# Antibody recognition of a Pseudofrankia protein

The target is a helicase-associated domain-containing protein from an unclassified Pseudofrankia, possibly just one domain of it.

Target sequence: MSAPPDPAAEAEAAEFERGLHAIRVHAAGHGTTEVPHGYVDESGFPLAVWVAVQREAHLEQRLGDARRAALVRLPGWRWLWRLSARLDRCDLLRPHSELENDSSQAR

Starting antibody Fv, numbered sequentially along each chain: VH: QVQLVESGGGSVQPGRSLRLSCEASGFTSRVSLLHWVRQPPGKGLEWVSSIVSTVPFIAYADSVKGRFTISRDNARNSLYLQMNSLRLEDTAFYYCAKEDINFVPSSPVKFYWGQGTLVTVSS VL: QSVLTQPPSASGTPGQRVTISCSGSSSNIGALSVYWYQQLPGTAPKLLIYRNDERPSGVPDRFSGSRSGTSASLAISGLRSEDEADYYCAARDINDFFVMVFGTGTKVTVL

Structure prediction before any mutation:
């Protein structure tokens, strides 16, 4: 008897690859990986939610190195939510937001 | 297997507040959209508010913006609705619902409803 | 917030086919998937159809759905007395995924 496949791991990988494809298409058409609140792309993919899930996983140290590497290659990819590095303005950010270096952005 | 149980309904006068709770059992780790949906007695379903289980995305119906606040506590598998400045037209059965967000289009939709809790606003 | 328009009632005799229309707009039904919910008297709603025409496990194949343009339809073939219920369509809005729009509801009566 062979070992059964691991369907949970396969499903998780498929979800990541689907979202990575969607954000790549978006970036190609718009020049950025920034998406509006609640954004759904032309194919019906819930891209804003998917991006937020990847950012959350990274901030909680649950995002694997390969996935992190794939995302940072995207044009304009940011780990912090749509805000400057000032923590006192985090009503749109998590209370313990990690501060990635975004000093390249004029503020 | 997933069950949702609402609580916190009751009778109150206009202008008062109530807090509704919804406890889930059989919790999954998937990203979910959590809803409050209301139904005035003898009338149709009306969406009230939604929150995503893992990120701070929230939406409200126009009729409740500024008065109602949705929140969640994932450690307790709970969803809440704080209802302030209650009006006569807020009288309804309030249902919680849980829906998985599908990132792979062929996945079956999982959508669950609670049994509802009655809120009556009257003088 | 918008609403999807359904006829207030529909009826048939056992064995007949009943259809329920659901009319929306380009931002909801015209752009995104349609759901249908069944609500038996005195009970909570139950998911009946998702992604326009797919059935959850346990829903009989005599329930079918379709979408065309900004409208959707639910058909019940082989009508049975246990199908007497309220039926609601629903859809999300392309402009904000988190907004949910319900139909006005249709009461199906089995004569």
């Amino acid at each position: 008897m062979s070992a059964p496949p691991d369907p949970a791991a396969e499903a998780e990988a498929a979800e990541f690859e689907r979202g990575l494809h969607a954000i790549r298409v978006h970036a190609a058409g718009h020049g950025t990986t920034e998406v509006p609140h609640g954004y759904v792309d032309e194919s019906g993919f819930p891209l804003a939610v998917w991006v937020a899930v990847q950012r959350e996983a990274h901030l909680e140290q649950r995002l694997g190195d390969a996935r992190r590497a794939a995302l940072v290659r995207l044009p304009g990819w940011r780990w912090l939510w749509r805000l400057s590095a000032r923590l006192d303005r985090c009503d749109l950010l998590r209370p313990h937001s990690e501060l990635e270096n975004d000093s390249s952005q004029a503020r | 297997q997933v069950q949702l149980v609402e609580s916190g309904g009751g009778s109150v006068q206009p202008g008062r507040s109530l807090r509704l709770s919804c406890e889930a059992s059989g919790f999954t780790s998937r990203v979910s959209l959590l809803h409050w949906v209301r139904q005035p007695p003898g009338k149709g379903l009306e969406w009230v508010s939604s929150i995503v289980s893992t990120v701070p995305f929230i939406a409200y119906a126009d009729s409740v913006k500024g008065r109602f606040t949705i929140s969640r506590d994932n450690a307790r598998n709970s969803l809440y609705l704080q209802m302030n400045s209650l009006r006569l037209e807020d009288t309804a059965f309030y249902y919680c619902a849980k829906e998985d967000i599908n990132f792979v289009p062929s996945s079956p939709v999982k959508f669950y409803w609670g049994q509802g809790t009655l809120v009556t606003v009257s003088s | 917030q918008s609403v999807l328009t359904q006829p207030p009632s529909a009826s048939g005799t056992p064995g007949q086919r009943v259809t329920i229309s659901c009319s929306g707009s380009s931002s909801n039904i015209g752009a995104l998937s349609v759901y249908w919910y069944q609500q038996l008297p005195g009970t909570a709603p139950k998911l009946l159809i998702y992604r326009n025409d797919e059935r959850p496990s346990g829903v009989p194949d005599r329930f079918s759905g379709s979408r065309s343009g900004t409208s959707a339809s639910l058909a019940i073939s082989g009508l049975r007395s246990e199908d007497e219920a309220d039926y609601y369509c629903a859809a999300r809005d392309i402009n904000d995924f988190f907004v949910m729009v319900f139909g006005t509801g249709t009461k199906v009566t089995v004569l």

Every structure and binding outcome here comes from computation, and none has been measured.

## Mutant 1

Versus the starting sequence, heavy V55Y/F103T with light F97W is predicted to bind far worse. Originally, heavy V55 in CDR-H2 rests against target A52 and W81, heavy F103 in CDR-H3 meets target E15, F45, P46, V49 and W50, and light F97 in CDR-L3 covers target G38, V40 and P46. The mutant cannot be placed reliably. Lost ring surface or added bulk could be responsible.

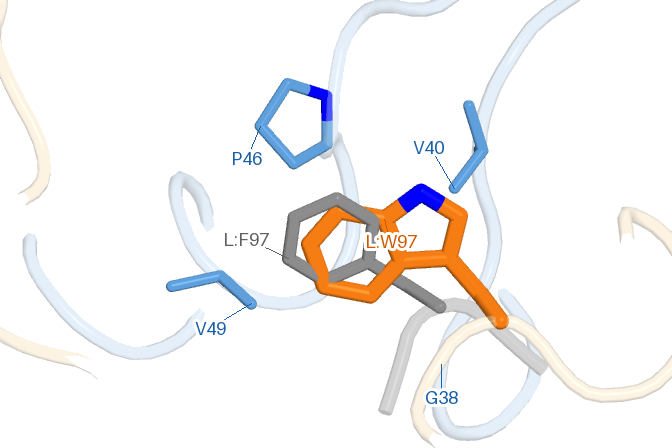
Light F97W, overlaid on the earlier pose by target G38, V40, P46 and V49, with the old side chain gray, the new one orange and the target blue. The close-ups each come from a single predicted structure, whose polar contacts are dashed; the text goes by what most predictions agree on, which may be fewer bonds.

## Mutant 2

After heavy I101S and light D96Q, the binder is expected to hold the target far more loosely than the parent sequence does. Heavy I101 in CDR-H3 originally grazes target P46 and V49, while light D96 in CDR-L3 brushes target H37 and G38. No dependable pose emerges, and such slight contacts do not explain the loss.

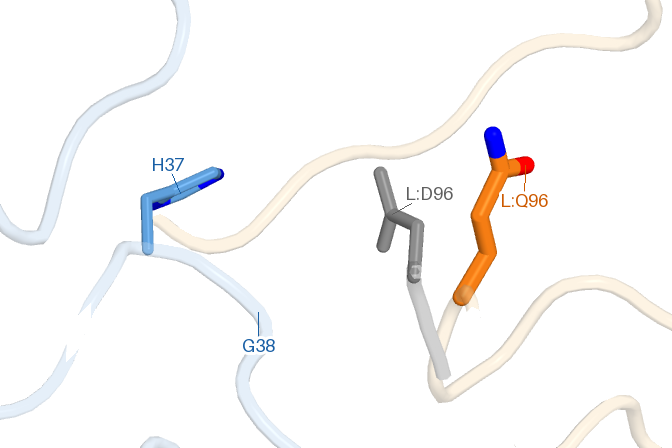
Light D96Q beside target H37 and G38.

## Mutant 3

With light D96L/F98H, predicted binding weakens. In the parent sequence, light F98 in CDR-L3 lies against target H37, G38 and V49. Histidine is smaller and more polar, so it may suit this patch less well, but the pose is uncertain and light D96L could also contribute.

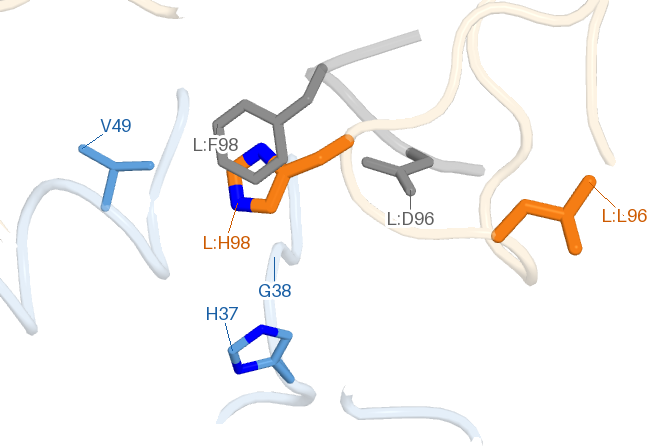
Light D96L/F98H near target H37, G38 and V49.

## Mutant 4

In this binder, heavy T54V boosts predicted binding. Both residues at this CDR-H2 position only skim target V53 and E56. Valine keeps threonine's branched shape while exchanging a hydroxyl for a methyl, which plausibly suits the nonpolar target V53. This mutant becomes the parent sequence.

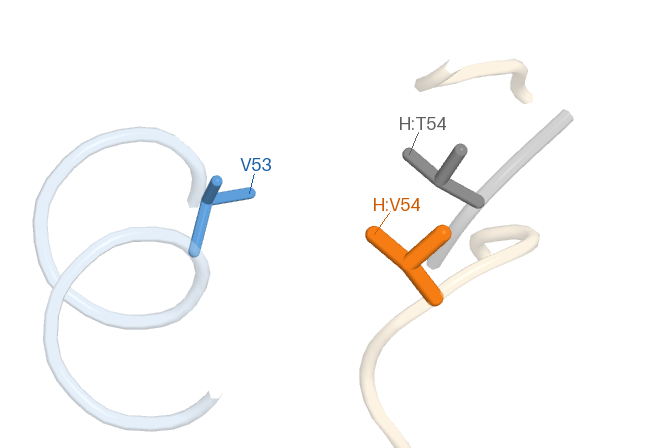
Heavy T54V beside target V53.

## Mutant 5

Versus the parent sequence, heavy F57Y is predicted to bind worse. The CDR-H2 phenylalanine nestles against target H37, A48, V49 and A52, whereas tyrosine keeps all but V49. Its hydroxyl may be hard to accommodate on this largely nonpolar surface. Phenylalanine stays.

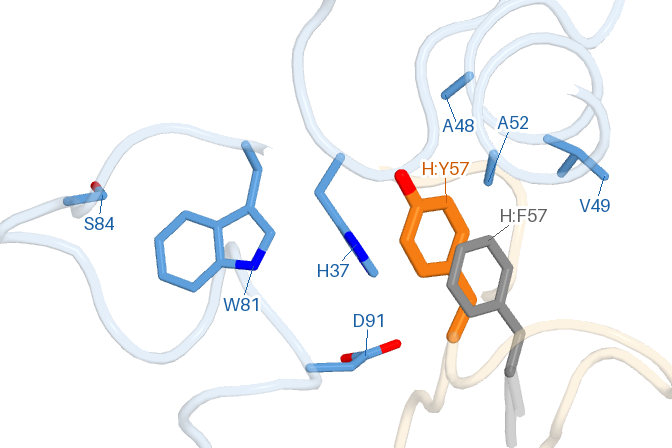
Heavy F57Y among target H37, A48, V49, A52 and W81.

## Mutant 6

After heavy R30Y, the modelled grip is far looser than that of the parent sequence. This CDR-H1 arginine forms a salt bridge with target E15 in the starting design, though it only grazes it in the parent sequence. Tyrosine finds no lasting partner. The pose moves, separating heavy V55 from target V53 and E56, and heavy V104 from target A14. That wider disturbance may matter more than the lost charge.

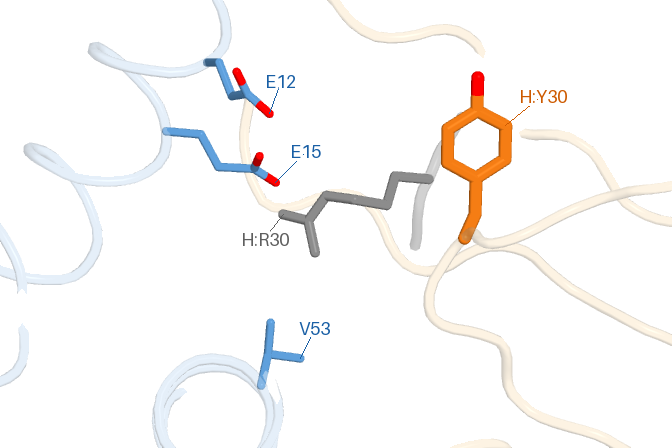
Heavy R30Y near target E12, E15 and V53.

## Mutant 7

With light I94K, predicted binding improves. Isoleucine and lysine alike merely brush target V40 from CDR-L3, and heavy V55 loses its contact with target V53, so the contacts do not explain the gain. The substitution is carried forward.

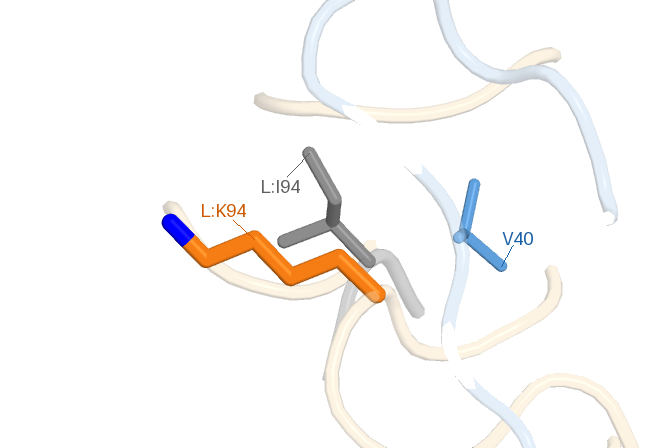
Light I94K beside target V40.

## Mutant 8

In this binder, heavy V55A with light D96N/V99Y boosts computed binding. The smaller heavy A55 keeps target A52 and E56 but gives up W81. In CDR-L3, light D96 and V99 previously touch target R89. Now light N96 skims target H37 and G38, and light Y99 has no consistent partner.

The pose shifts: heavy V54 settles against target V53, heavy P56 meets target E56, and heavy I58 gains a backbone hydrogen bond to target H37, while light F97 loses its packing against target G38. Closer seating of CDR-H2 may explain the gain, though no single substitution can be credited. All three enter the parent sequence.

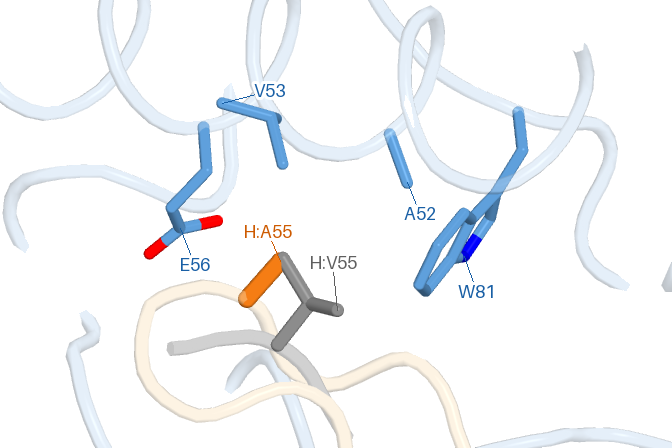
Heavy V55A near target A52, V53, E56 and W81.

## Mutant 9

Versus the parent sequence, heavy V31F/V54Y is predicted to bind far worse. Both valines originally press against target V53. Heavy F31 in CDR-H1 keeps it and adds target V49, but heavy Y54 only grazes target E56 and R62. Light F97 regains target G38, yet heavy F57 loses target A48, and the backbone hydrogen bonds from heavy I58 to target H37 and heavy F103 to target E15 disappear. The rings may crowd a surface that compact side chains fit.

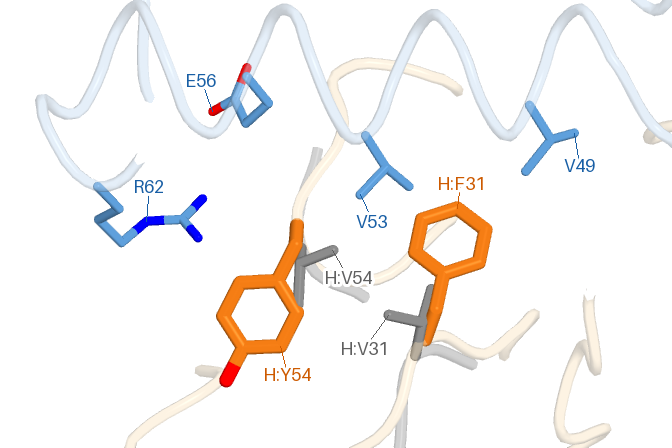
Heavy V31F/V54Y near target V49, V53, E56 and R62.

## Mutant 10

After heavy S107Q, the binder is expected to hold on about as tightly as the parent sequence does. The CDR-H3 serine has no persistent contact, and the longer glutamine just reaches target A11, apparently too lightly to matter. Serine is retained.

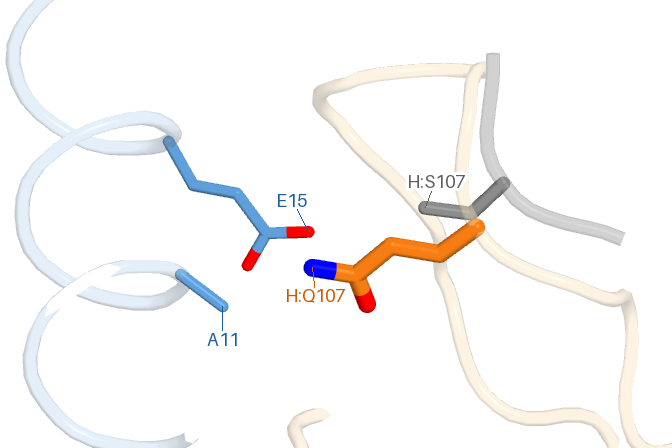
Heavy S107Q near target A11 and E15.

## Mutant 11

With heavy V31M/F57N and light K94V, predicted binding weakens sharply. In the parent sequence, heavy V31 meets target V53, light K94 skims target V40, and heavy F57 spans target H37, A48, V49, A52 and W81. The mutant has no trustworthy pose. Replacing that broad ring with a small polar amide is a likely cause, though its effect is not isolated.

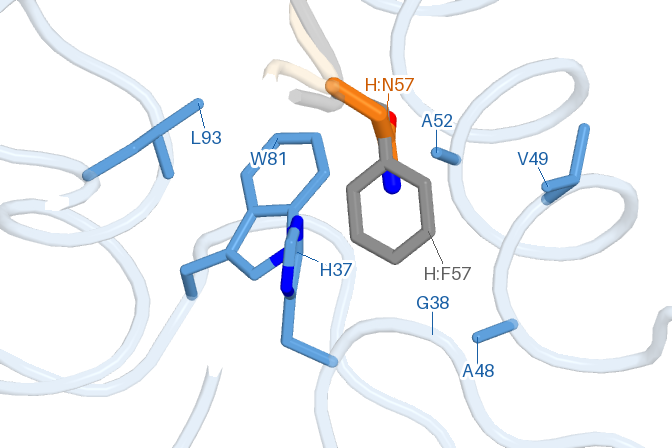
Heavy F57N among target H37, A48, V49, A52 and W81.

## Mutant 12

In this binder, heavy V54P with light F97Y greatly reduces predicted binding. Light Y97 preserves the backbone hydrogen bond to target G38 and the contacts with target V40, P46 and V49, and adds packing against G38. Heavy P54 leaves target V53 and only brushes target E56 and R62. Proline is therefore the clearer suspect, although the tyrosine hydroxyl could also carry a cost.

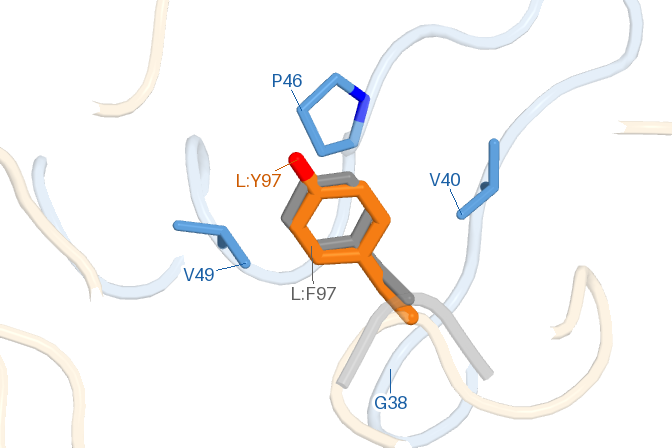
Light F97Y against target G38, V40, P46 and V49.

## Mutant 13

Versus the parent sequence, light F98Y is predicted to bind worse. Tyrosine keeps target H37, G38 and V49 and adds a hydrogen bond to the H37 backbone. However, the pose changes: heavy F103 gains target V53 while heavy V54 loses it, and heavy A55 parts from target A52 and E56. The new bond seemingly fails to repay the poorer seating of CDR-H2.

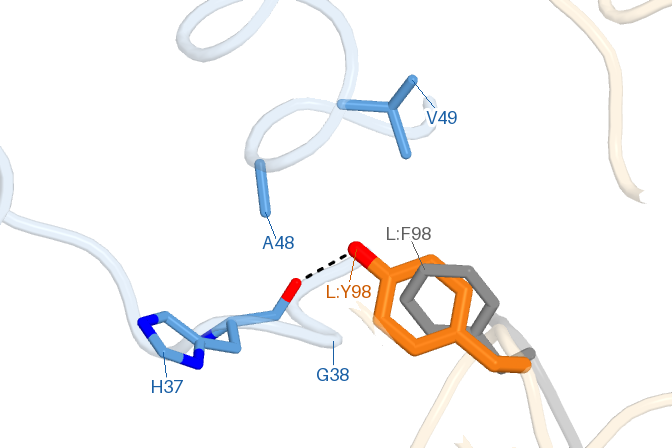
Light F98Y by target H37, G38, A48 and V49.

## Mutant 14

After heavy V54L/F103L and light F97Y, the modelled hold is far looser than that of the parent sequence. Heavy L54 trades target V53 for glancing contacts with target E56, E60 and R62. Heavy L103 loses target V49, and its backbone hydrogen bond moves from target E15 to R18. Light Y97 again keeps its neighbors, while the shifted pose separates heavy A55 from target E56. Poorer coverage of the target's valines may contribute, but the substitutions cannot be judged separately.

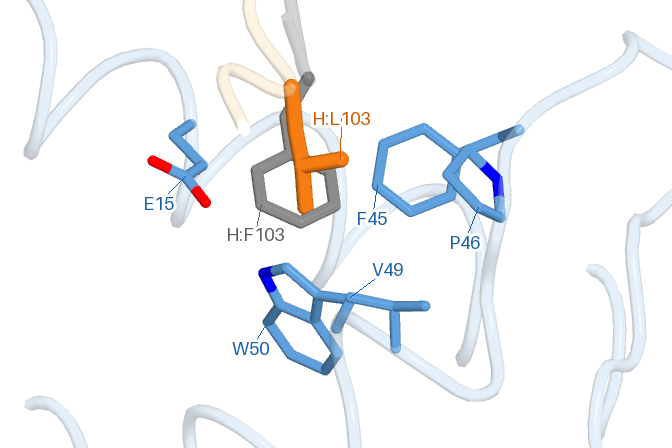
Heavy F103L among target E15, F45, P46, V49 and W50.

## Mutant 15

With heavy P56M, predicted binding holds steady. The CDR-H2 proline touches target E56, W81 and E98, whereas methionine meets target L92 in an altered pose. One set of contacts appears to offset the other, and proline is kept.

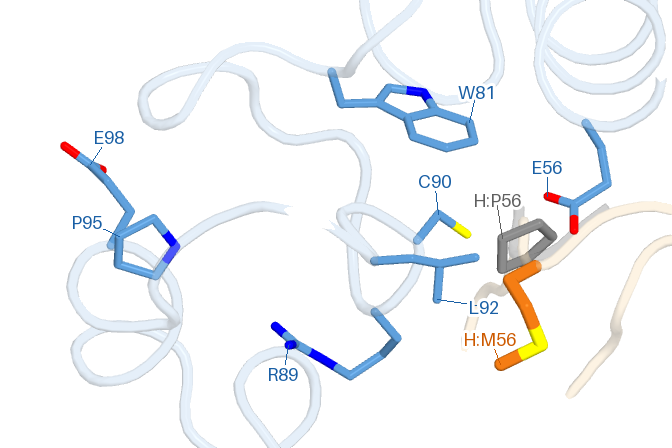
Heavy P56M near target E56, W81, L92 and E98.

## Mutant 16

In this binder, heavy V109Y with light A31G boosts predicted binding. Neither position, in CDR-H3 and CDR-L1 respectively, touches the target consistently before or after. Elsewhere, heavy P56 gains target R86 and heavy R30 loses its salt bridge with target E15. An indirect effect on loop shape is possible, but the contacts leave the gain unexplained. Both substitutions are kept.

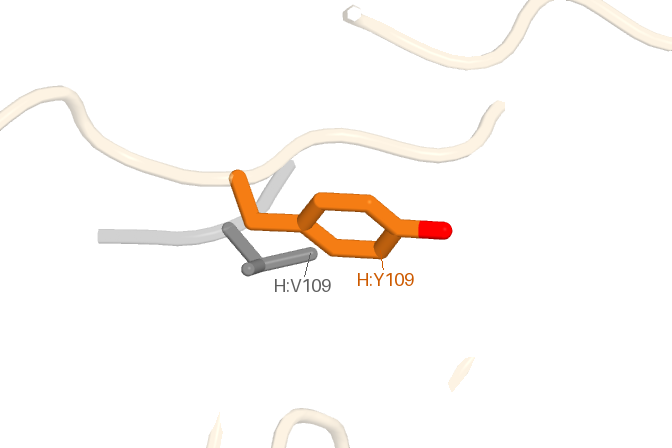
Heavy V109Y, with no target residue close enough to be drawn.

## What the predictions favor

Mutant 16 is the best design overall, carrying heavy T54V/V55A/V109Y and light A31G/I94K/D96N/V99Y. It is predicted to bind far better than the starting design, with a confidently modelled interface.

Final sequence: VH: QVQLVESGGGSVQPGRSLRLSCEASGFTSRVSLLHWVRQPPGKGLEWVSSIVSVAPFIAYADSVKGRFTISRDNARNSLYLQMNSLRLEDTAFYYCAKEDINFVPSSPYKFYWGQGTLVTVSS VL: QSVLTQPPSASGTPGQRVTISCSGSSSNIGGLSVYWYQQLPGTAPKLLIYRNDERPSGVPDRFSGSRSGTSASLAISGLRSEDEADYYCAARDKNNFFYMVFGTGTKVTVL

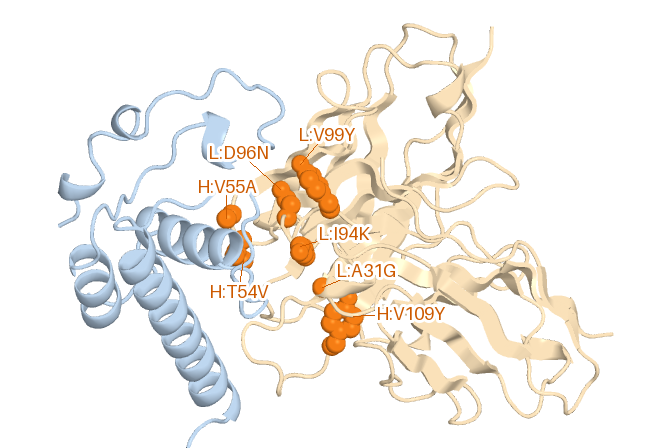
The final complex, with the target pale blue, the binder pale orange and the side chains that differ from the start as orange spheres.

The predictions favor a ring of phenylalanines around the helical target residue V49. Heavy F57 extends toward target A48, A52 and W81, heavy F103 toward F45, P46 and W50, and light F97 and F98 cover the target loop from H37 to V40. The evidence is clearest at heavy 57 and light 98, where tyrosine alone lowers predicted binding.

Beside these rings, compact nonpolar side chains appear to fit best: heavy V54 against target V53, and heavy A55 against target A52 and E56. Mutants with tyrosine, proline or leucine at heavy 54 all lose its contact with target V53, though each carries other substitutions.

Polar contacts complete the final model. Light N96 and heavy I58 hydrogen-bond to target H37, light F97 to the backbone of target G38, and heavy I58 to that of target R86. Target D88 takes a hydrogen bond from light Y99 and a salt bridge from heavy framework K65. Lysine is favored over isoleucine at light 94, and arginine over tyrosine at heavy 30, although the latter position's salt bridge appears dispensable.

The models argue against making the central rings smaller or more polar, adding bulk beside target V53, or gaining a hydrogen bond at the expense of nonpolar packing.